Scientist: The target is the bacterial conjugal transfer protein TrbM: MKNTVITAVLLCAFAAGTAHAEEKADPNDPCVMVLCLAGKLDGSSPVECDPMYKSFMSIRKKNKHGFLPNHTADARKKKLNECPAADAGTVNKIISSFGRLKSF

The starting design is a nanobody: QVQLQESGGGLVQAGGSLRLSCAASGSNFRIVVAGWYRQAPGKQRELVAVIYDDVPGYADSVKGRFTISRDNAKNTVYLQMDSLRPEDTAVYYCNAIIRGSSSGMYWGQGTQVTVSS

The predicted pose of the binder on its target:
Amino acid sequence: MKNTVITAVLLCAFAAGTAHAEEKADPNDPCVMVLCLAGKLDGSSPVECDPMYKSFMSIRKKNKHGFLPNHTADARKKKLNECPAADAGTVNKIISSFGRLKSF
Amino acid sequence: QVQLQESGGGLVQAGGSLRLSCAASGSNFRIVVAGWYRQAPGKQRELVAVIYDDVPGYADSVKGRFTISRDNAKNTVYLQMDSLRPEDTAVYYCNAIIRGSSSGMYWGQGTQVTVSS
Repeated sequence: MKNTVITAVLLCAFAAGTAHAEEKADPNDPCVMVLCLAGKLDGSSPVECDPMYKSFMSIRKKNKHGFLPNHTADARKKKLNECPAADAGTVNKIISSFGRLKSF
Repeated sequence: QVQLQESGGGLVQAGGSLRLSCAASGSNFRIVVAGWYRQAPGKQRELVAVIYDDVPGYADSVKGRFTISRDNAKNTVYLQMDSLRPEDTAVYYCNAIIRGSSSGMYWGQGTQVTVSS
């Protein structure tokens, strides 16, 4: 959300209740997408990541003959690489496991 | 229930160092992937460091100055920040994906880092 300074006053996130610590992540944020998909590689698929999984899977390439797995993987890799902090090895593992899938 | 508690922020002069900690409270879980985001006034939140399977990744703006690490025994993720610059001034948030009895995606409440020139 806004870059509201979360001051020391908000150290008690529970007490403040209104601290924006629970701001929902943008499903199209490539960095959150990397975190969610890396977790999925290791068997952790929390429901909070479902929008990110859906967003990732919505990236698809096809032609008149159908789904194009290799082009889809390339487009998905390009999306994940929009995250500056994403490690190339981690992105490659994600794409190797999930990049060619039609669905989870 | 897992909660992430950040600590280690504060005021430091340019060229100085700070070490941020993000401790996950609870038992019978592990941190699968964790990251540090920052948000400066008037700017978008950005992921500056991430660690998965003990492999770190860094934004170009912090490479060589920041080091992310983790201590599995303490369920804690660290961000060592060296050679700090005024442009590093921001609220720093940790974010983690947890596996175990309380699987989920969690965010800390944020800790302020202020670097004076």

How does it sit?

Colleague: All structures and effects on binding here come from computation, not experiment, and numbering is sequential along each chain. The binder's Val33, Val50, Tyr52 and Ile97 cover a helical patch formed by the target's Leu35, Ala38 and Leu41. CDR3 follows the target's Gly43 to Pro46 loop, framework Leu47 rests on its Cys31 and Ala85, and CDR2's Asp53 pairs with its Lys93. This design is our first reference.

Scientist: What would you expect Ile97→Tyr in the binder to do to binding?

Colleague: Probably weaken it greatly. This CDR3 isoleucine lies against the target's Leu35 and Pro46, and with tyrosine no reliable pose emerges. The space may be too tight for a ring.

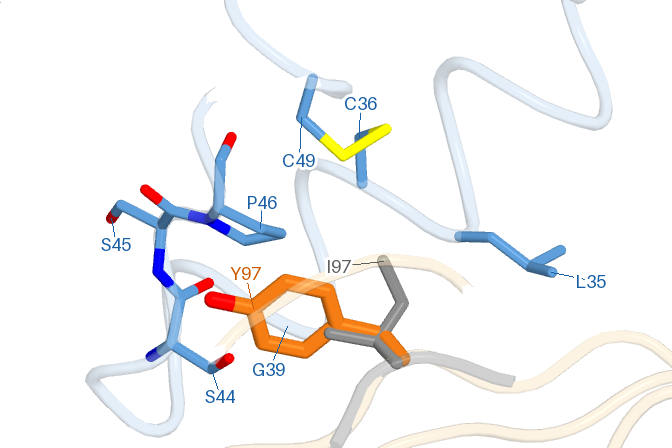
Ile97→Tyr overlaid on the earlier pose near target Leu35 and Pro46, with the old side chain gray, the new one orange and target residues blue. In every panel, a dashed line is a polar contact in that particular model; the description keeps to bonds found in a majority of the models.

Scientist: What happens when the binder carries Asp53→Ala?

Colleague: Binding probably deteriorates. Aspartate forms a salt bridge with the target's Lys93, while alanine makes no lasting contact. The missing charge pair is the likely cost.

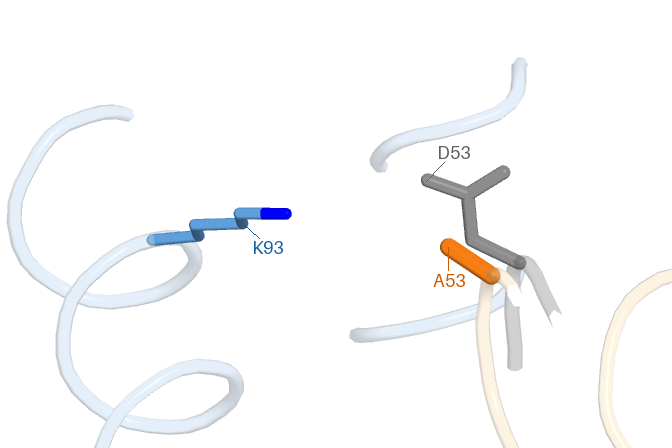
Asp53→Ala beside target Lys93.

Scientist: Is binding lost with Val33→Met?

Colleague: Yes, predicted binding declines steeply. This CDR1 valine nestles against the target's Leu35 and Ala38, and the methionine variant cannot be placed with confidence. A longer chain may hold the two surfaces apart.

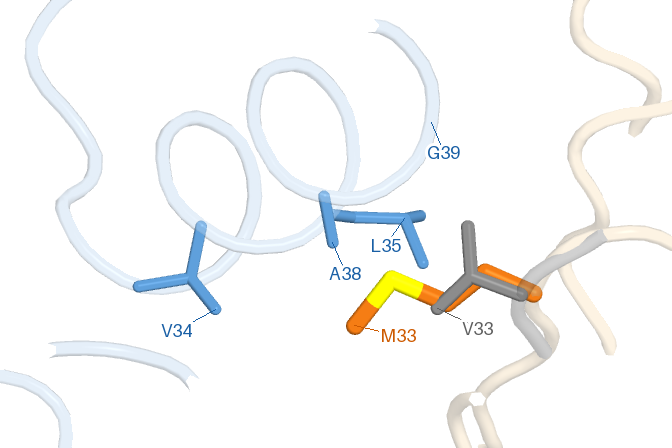
Val33→Met near target Leu35 and Ala38.

Scientist: Does Tyr58→Arg leave binding unchanged?

Colleague: No, modelled binding goes down sharply. The CDR2 tyrosine only grazes the target's Pro84 and Ala85. Arginine still brushes Pro84, but the binder shifts position. Such light contacts don't explain so large a loss.

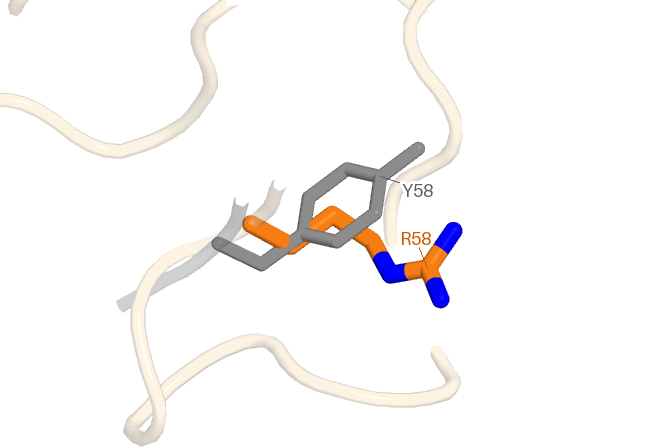
Tyr58→Arg, with the old binder overlaid on the new pose and no target residue close enough to draw.

Scientist: Would you label the trial of Tyr52→Phe + Val55→Asp + Pro56→Glu a gain, a loss or neutral?

Colleague: A predicted gain, and it becomes the reference. All three lie in CDR2. Phe52 keeps tyrosine's contacts with the target's Ala38 and Leu41 and adds Thr90. Where valine merely skimmed the target's Asp87, Asp55 meets Gly89 and forms a salt bridge with Lys93, though it sits near Asp87's like charge. Glu56 brushes Asp87, as proline did. The added packing and charge pair are plausible causes, but no substitution can be credited separately.

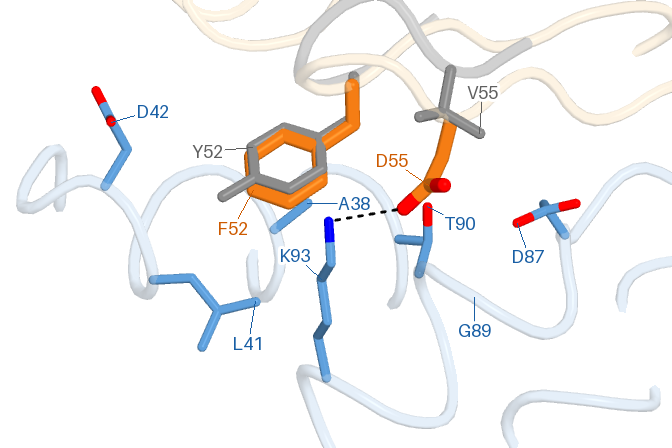
Tyr52→Phe and Val55→Asp among target Ala38, Leu41, Asp87, Thr90 and Lys93.

Scientist: Relative to that reference, would Val50→Gln + Phe52→Trp + Ile97→Leu be expected to raise or lower binding?

Colleague: Lower it, most likely by a lot, with no dependable pose. Val50 covers the target's Leu35, Phe52 its Ala38, Leu41 and Thr90, and Ile97 its Pro46. A polar amide, a larger ring and different branching could each disturb this largely hydrophobic fit.

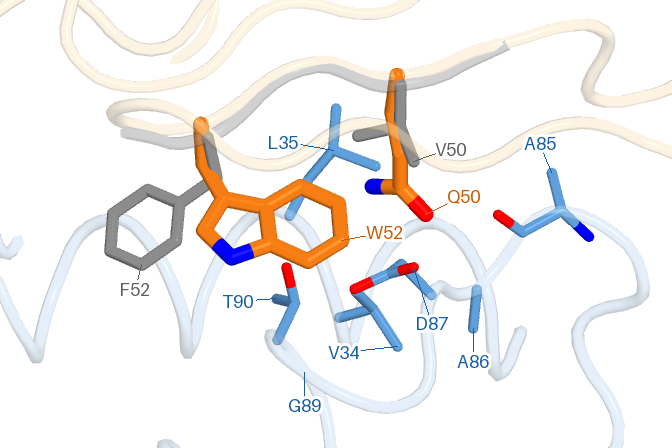
Phe52→Trp and Val50→Gln overlaid on the earlier pose near target Leu35, Ala85 and Thr90.

Scientist: What do you expect from Asp55→Pro + Tyr58→Phe + Ala59→Ser?

Colleague: Probably much weaker binding. Proline gives up the contacts with the target's Gly89 and Lys93. Tyr58's backbone hydrogen bond to the target's Ala85 fades to a light touch, and Ser59 loses alanine's faint contacts with Pro84 and Ala85. The binder moves: its Tyr37 gains the target's Val32, but its Val33 leaves Ala38 and its Phe52 leaves Leu41. CDR2 may help set the whole orientation.

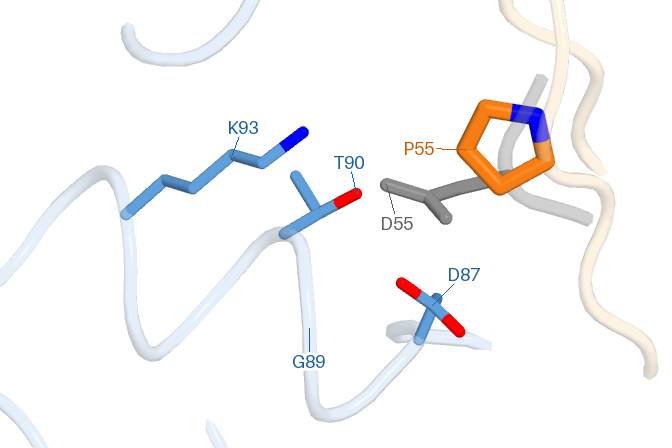
Asp55→Pro near target Asp87, Gly89, Thr90 and Lys93.

Scientist: How does binding fare with Arg30→Phe + Val33→Met + Gly35→Arg in CDR1?

Colleague: It probably deteriorates severely, and the pose is uncertain. Phenylalanine cannot replace Arg30's salt bridge to the target's Asp42, and arginine adds bulk and charge where glycine just reaches the target's Leu35. Met33 alone was already very damaging in the starting design, so the other two cannot be judged.

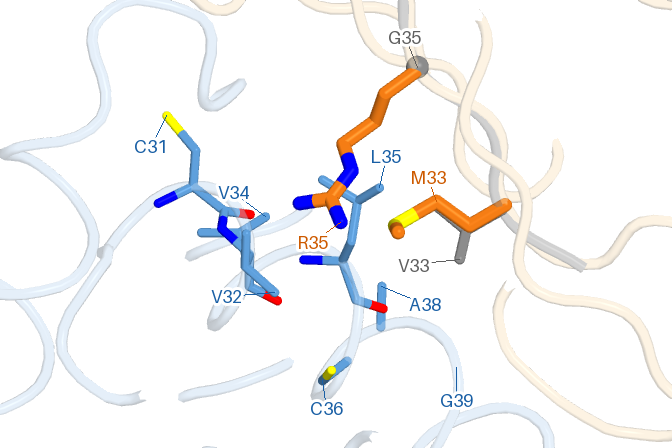
Val33→Met and Gly35→Arg overlaid on the earlier pose near target Val32, Leu35 and Ala38.

Scientist: Is binding lost with Phe52→Tyr + Ile97→Leu + Arg99→Lys?

Colleague: Yes, the predicted decline is large, and the pose changes. Tyr52 keeps the target's Ala38 and Thr90 but loses Leu41, while Leu97 keeps Pro46 and adds Cys36. Lys99 preserves arginine's hydrogen bond to the backbone of the target's Asp42 but not its packing on Gly43 and Ser44. Even these conservative swaps together seem to spoil the fit.

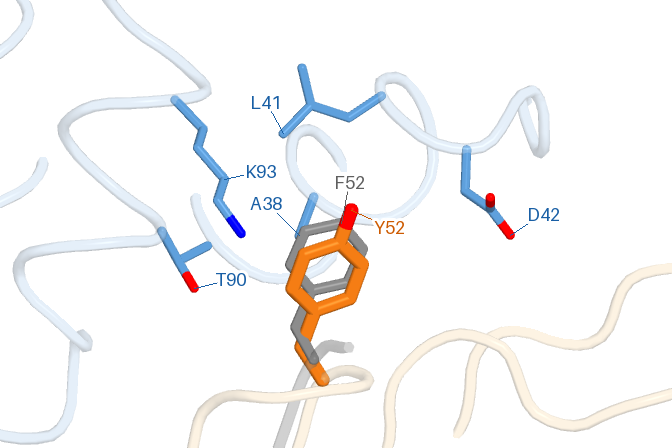
Phe52→Tyr near target Ala38, Leu41 and Thr90.

Scientist: Does Asp55→Trp leave binding unchanged?

Colleague: No, computed binding falls a long way. Tryptophan lies against the target's Asp87 and Thr90 but forfeits the Lys93 salt bridge. The binder's Tyr37, Val50 and Ile97 pick up contacts, while its Val33 loses the target's Ala38 and its Arg99 loses Gly43 and Ser44. The new packing apparently cannot make up for those losses.

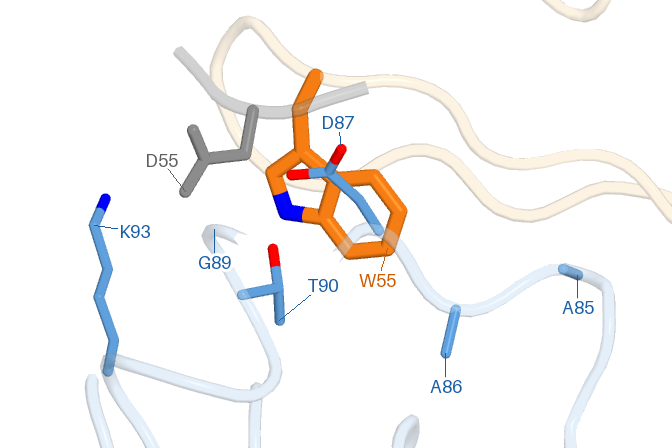
Asp55→Trp near target Asp87, Thr90 and Lys93.

Scientist: Gain, loss or neutral for Val50→Phe + Ile97→Val + Met105→Glu?

Colleague: A large predicted loss, with the binder repositioned. Position 50 moves from the target's Leu35 to Pro46, and position 97 trades Pro46 for a glancing contact with Leu35. Met105 in CDR3 skims the target's Glu48 and nearby residues, whereas glutamate only brushes Ala85. The binder's Tyr58 loses its backbone hydrogen bond, and its Arg99 no longer lies along the target's loop. Crowding at 50 or repulsion from Glu48 could contribute.

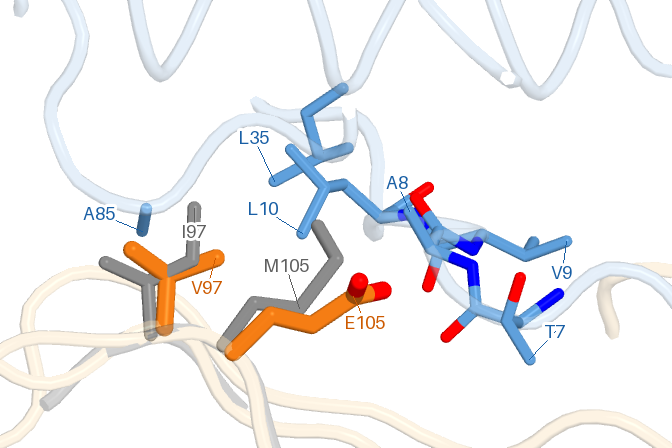
Met105→Glu and Ile97→Val, with the old binder overlaid on the new pose, near target Leu35, Ala85 and Thr7 to Leu10.

Scientist: Is Tyr58→Lys predicted to raise or lower binding?

Colleague: Lower it considerably, most likely. The backbone hydrogen bond to the target's Ala85 gives way to a faint contact, and the binder's Arg99 comes off the target's Gly43 and Ser44. Lysine has the same backbone atoms, so the effect is presumably indirect. With arginine also faring badly, I suspect the ring helps position CDR2.

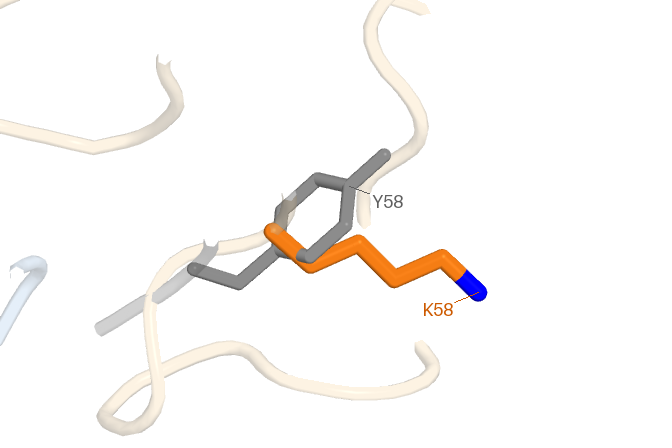
Tyr58→Lys, with the old binder overlaid on the new pose and no target residue near enough to show.

Scientist: What would you expect Gly57→His to do?

Colleague: Probably weaken binding drastically. This CDR2 glycine passes close to the target's Ala85 and Asp87, and histidine yields no trustworthy pose. There may be no room for a ring, or the backbone may need glycine's flexibility.

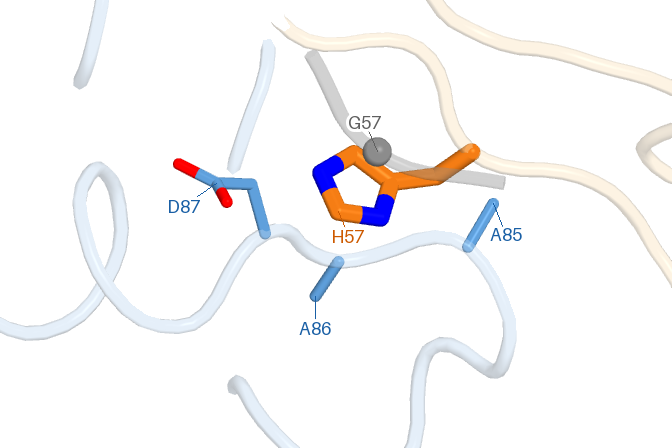
Gly57→His beside target Ala85, Ala86 and Asp87.

Scientist: What happens with Phe52→Tyr + Ser102→Asp + Met105→Gln?

Colleague: Binding probably gets far worse, and no pose is convincing. The substitutions add a hydroxyl by the target's Ala38, Leu41 and Thr90, a charge at a CDR3 position with no stable contact, and an amide in place of the lightly engaged methionine. The starting design has a pose with Tyr52, so I would not blame that alone.

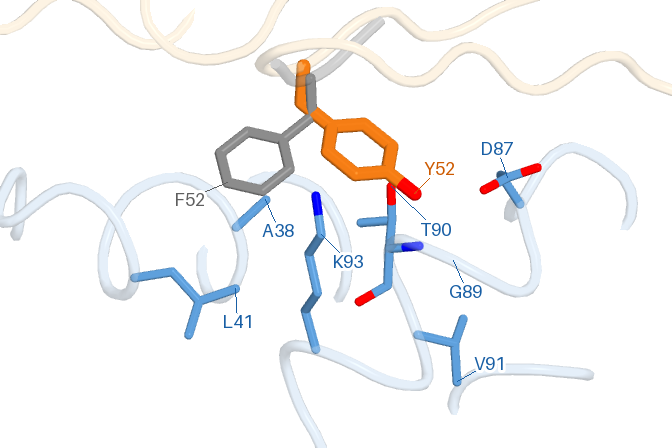
Phe52→Tyr overlaid on the earlier pose near target Ala38, Leu41 and Thr90.

Scientist: Is binding lost with Ile97→Leu by itself?

Colleague: Yes, it is predicted to drop heavily. Isoleucine rests on the target's Pro46, and leucine leaves the placement unresolved. The two are isomers, so shape seems to matter more than hydrophobicity. This substitution could suffice to explain the losses in both earlier combinations containing it.

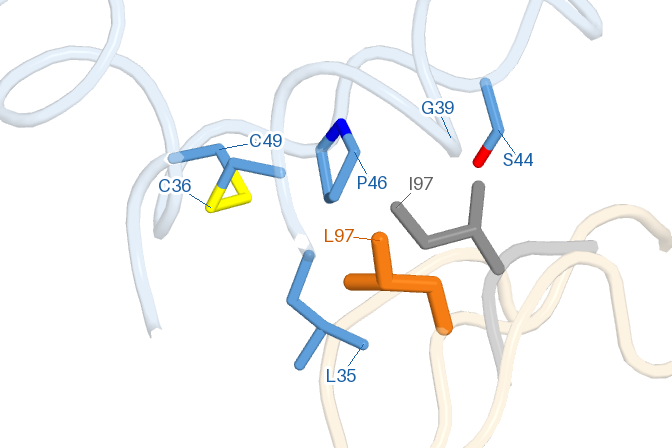
Ile97→Leu near target Leu35, Cys36 and Pro46.

Scientist: Does Ser103→Thr leave binding unchanged?

Colleague: No, predicted binding goes up, and this becomes the reference. The CDR3 serine has no persistent contact, but threonine packs against the target's Ser44 and Pro46. The binder's Val32 also reaches Ser44, and its Arg99 exchanges packing for hydrogen bonds to Ser44 and the Gly43 backbone. The extra methyl group may settle CDR3 against this loop.

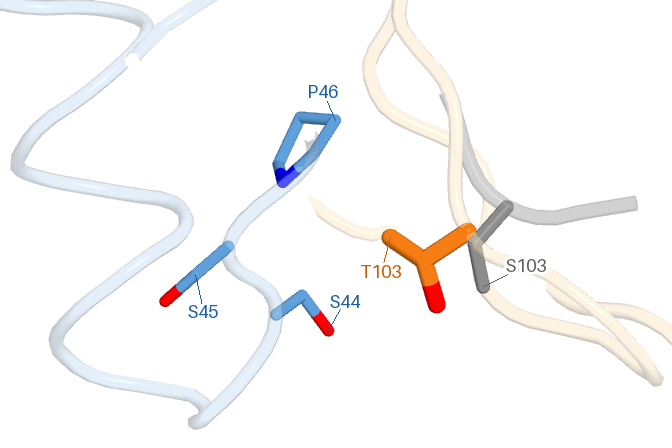
Ser103→Thr beside target Ser44, Ser45 and Pro46.

Scientist: How would you label Val33→Lys?

Colleague: A major predicted loss, without a credible pose. Lysine puts a long, charged chain where valine meets the target's nonpolar Leu35 and Ala38. Since uncharged methionine also fares badly, length or branching may matter as much as charge.

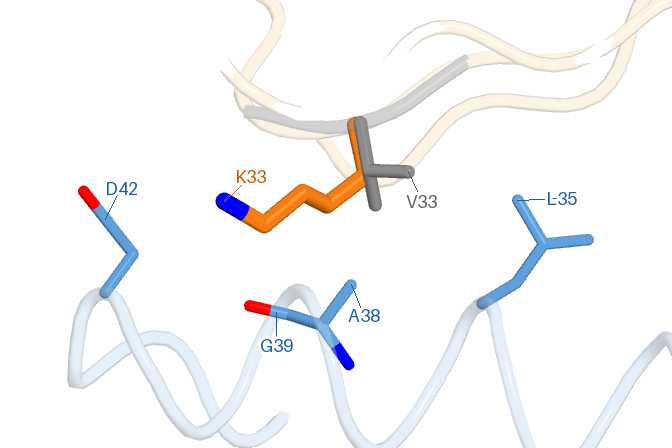
Val33→Lys overlaid on the earlier pose near target Leu35, Ala38 and Asp42.

Scientist: Relative to the reference, would Asn95→Arg be expected to raise or lower binding?

Colleague: Raise it, most likely, so it is carried forward. At the base of CDR3, asparagine just brushes the target's Leu35, and arginine extends that light contact to the target's Ala25 and Val32. Meanwhile the binder's Asp55 loses a hydrogen bond to the target's Thr90, and its Met105 stops packing on Glu48. These contacts don't explain the gain.

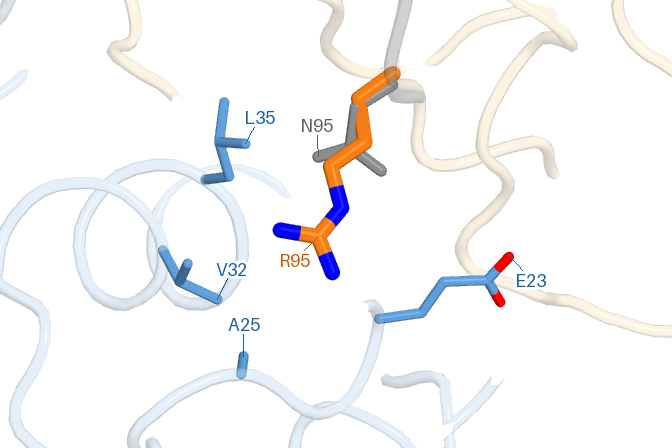
Asn95→Arg near target Glu23, Ala25, Val32 and Leu35.

Scientist: Which design comes out best overall?

Colleague: That one, carrying Tyr52→Phe + Val55→Asp + Pro56→Glu + Asn95→Arg + Ser103→Thr. It is predicted to bind far better than the start, with a confidently modelled interface. Its sequence is: QVQLQESGGGLVQAGGSLRLSCAASGSNFRIVVAGWYRQAPGKQRELVAVIFDDDEGYADSVKGRFTISRDNAKNTVYLQMDSLRPEDTAVYYCRAIIRGSSTGMYWGQGTQVTVSS

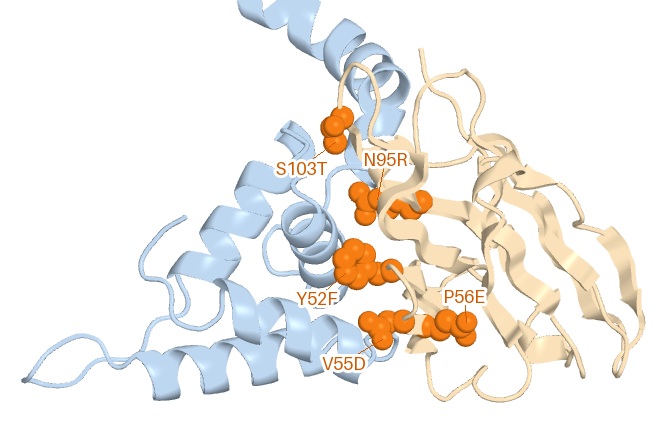
The final complex, with the target pale blue, the binder pale orange and side chains that differ from the start as orange spheres.

Scientist: So what does this target want from a binder?

Colleague: The predictions favor a close hydrophobic fit over its Leu35, Ala38, Leu41 and Pro46. On the binder, that means compact valine at 33, isoleucine specifically at 97, and Phe52, although phenylalanine's advantage is never isolated. Framework Tyr37 and Leu47 add packing.

Around that core, they favor an acidic CDR2 side chain reaching the target's Lys93, supplied by Asp53 at the start and Asp55 at the end. The binder's Arg30 and Arg99 pair with the target's Asp42, and Arg99 and Thr103 hold the adjoining loop. Gly57 and Tyr58 are worth keeping beside the target's Ala85, and Arg95 helps for reasons that remain unclear.

They disfavor long chains at 33, leucine or tyrosine at 97, histidine at 57, basic residues at 58, and removing the acid that pairs with Lys93.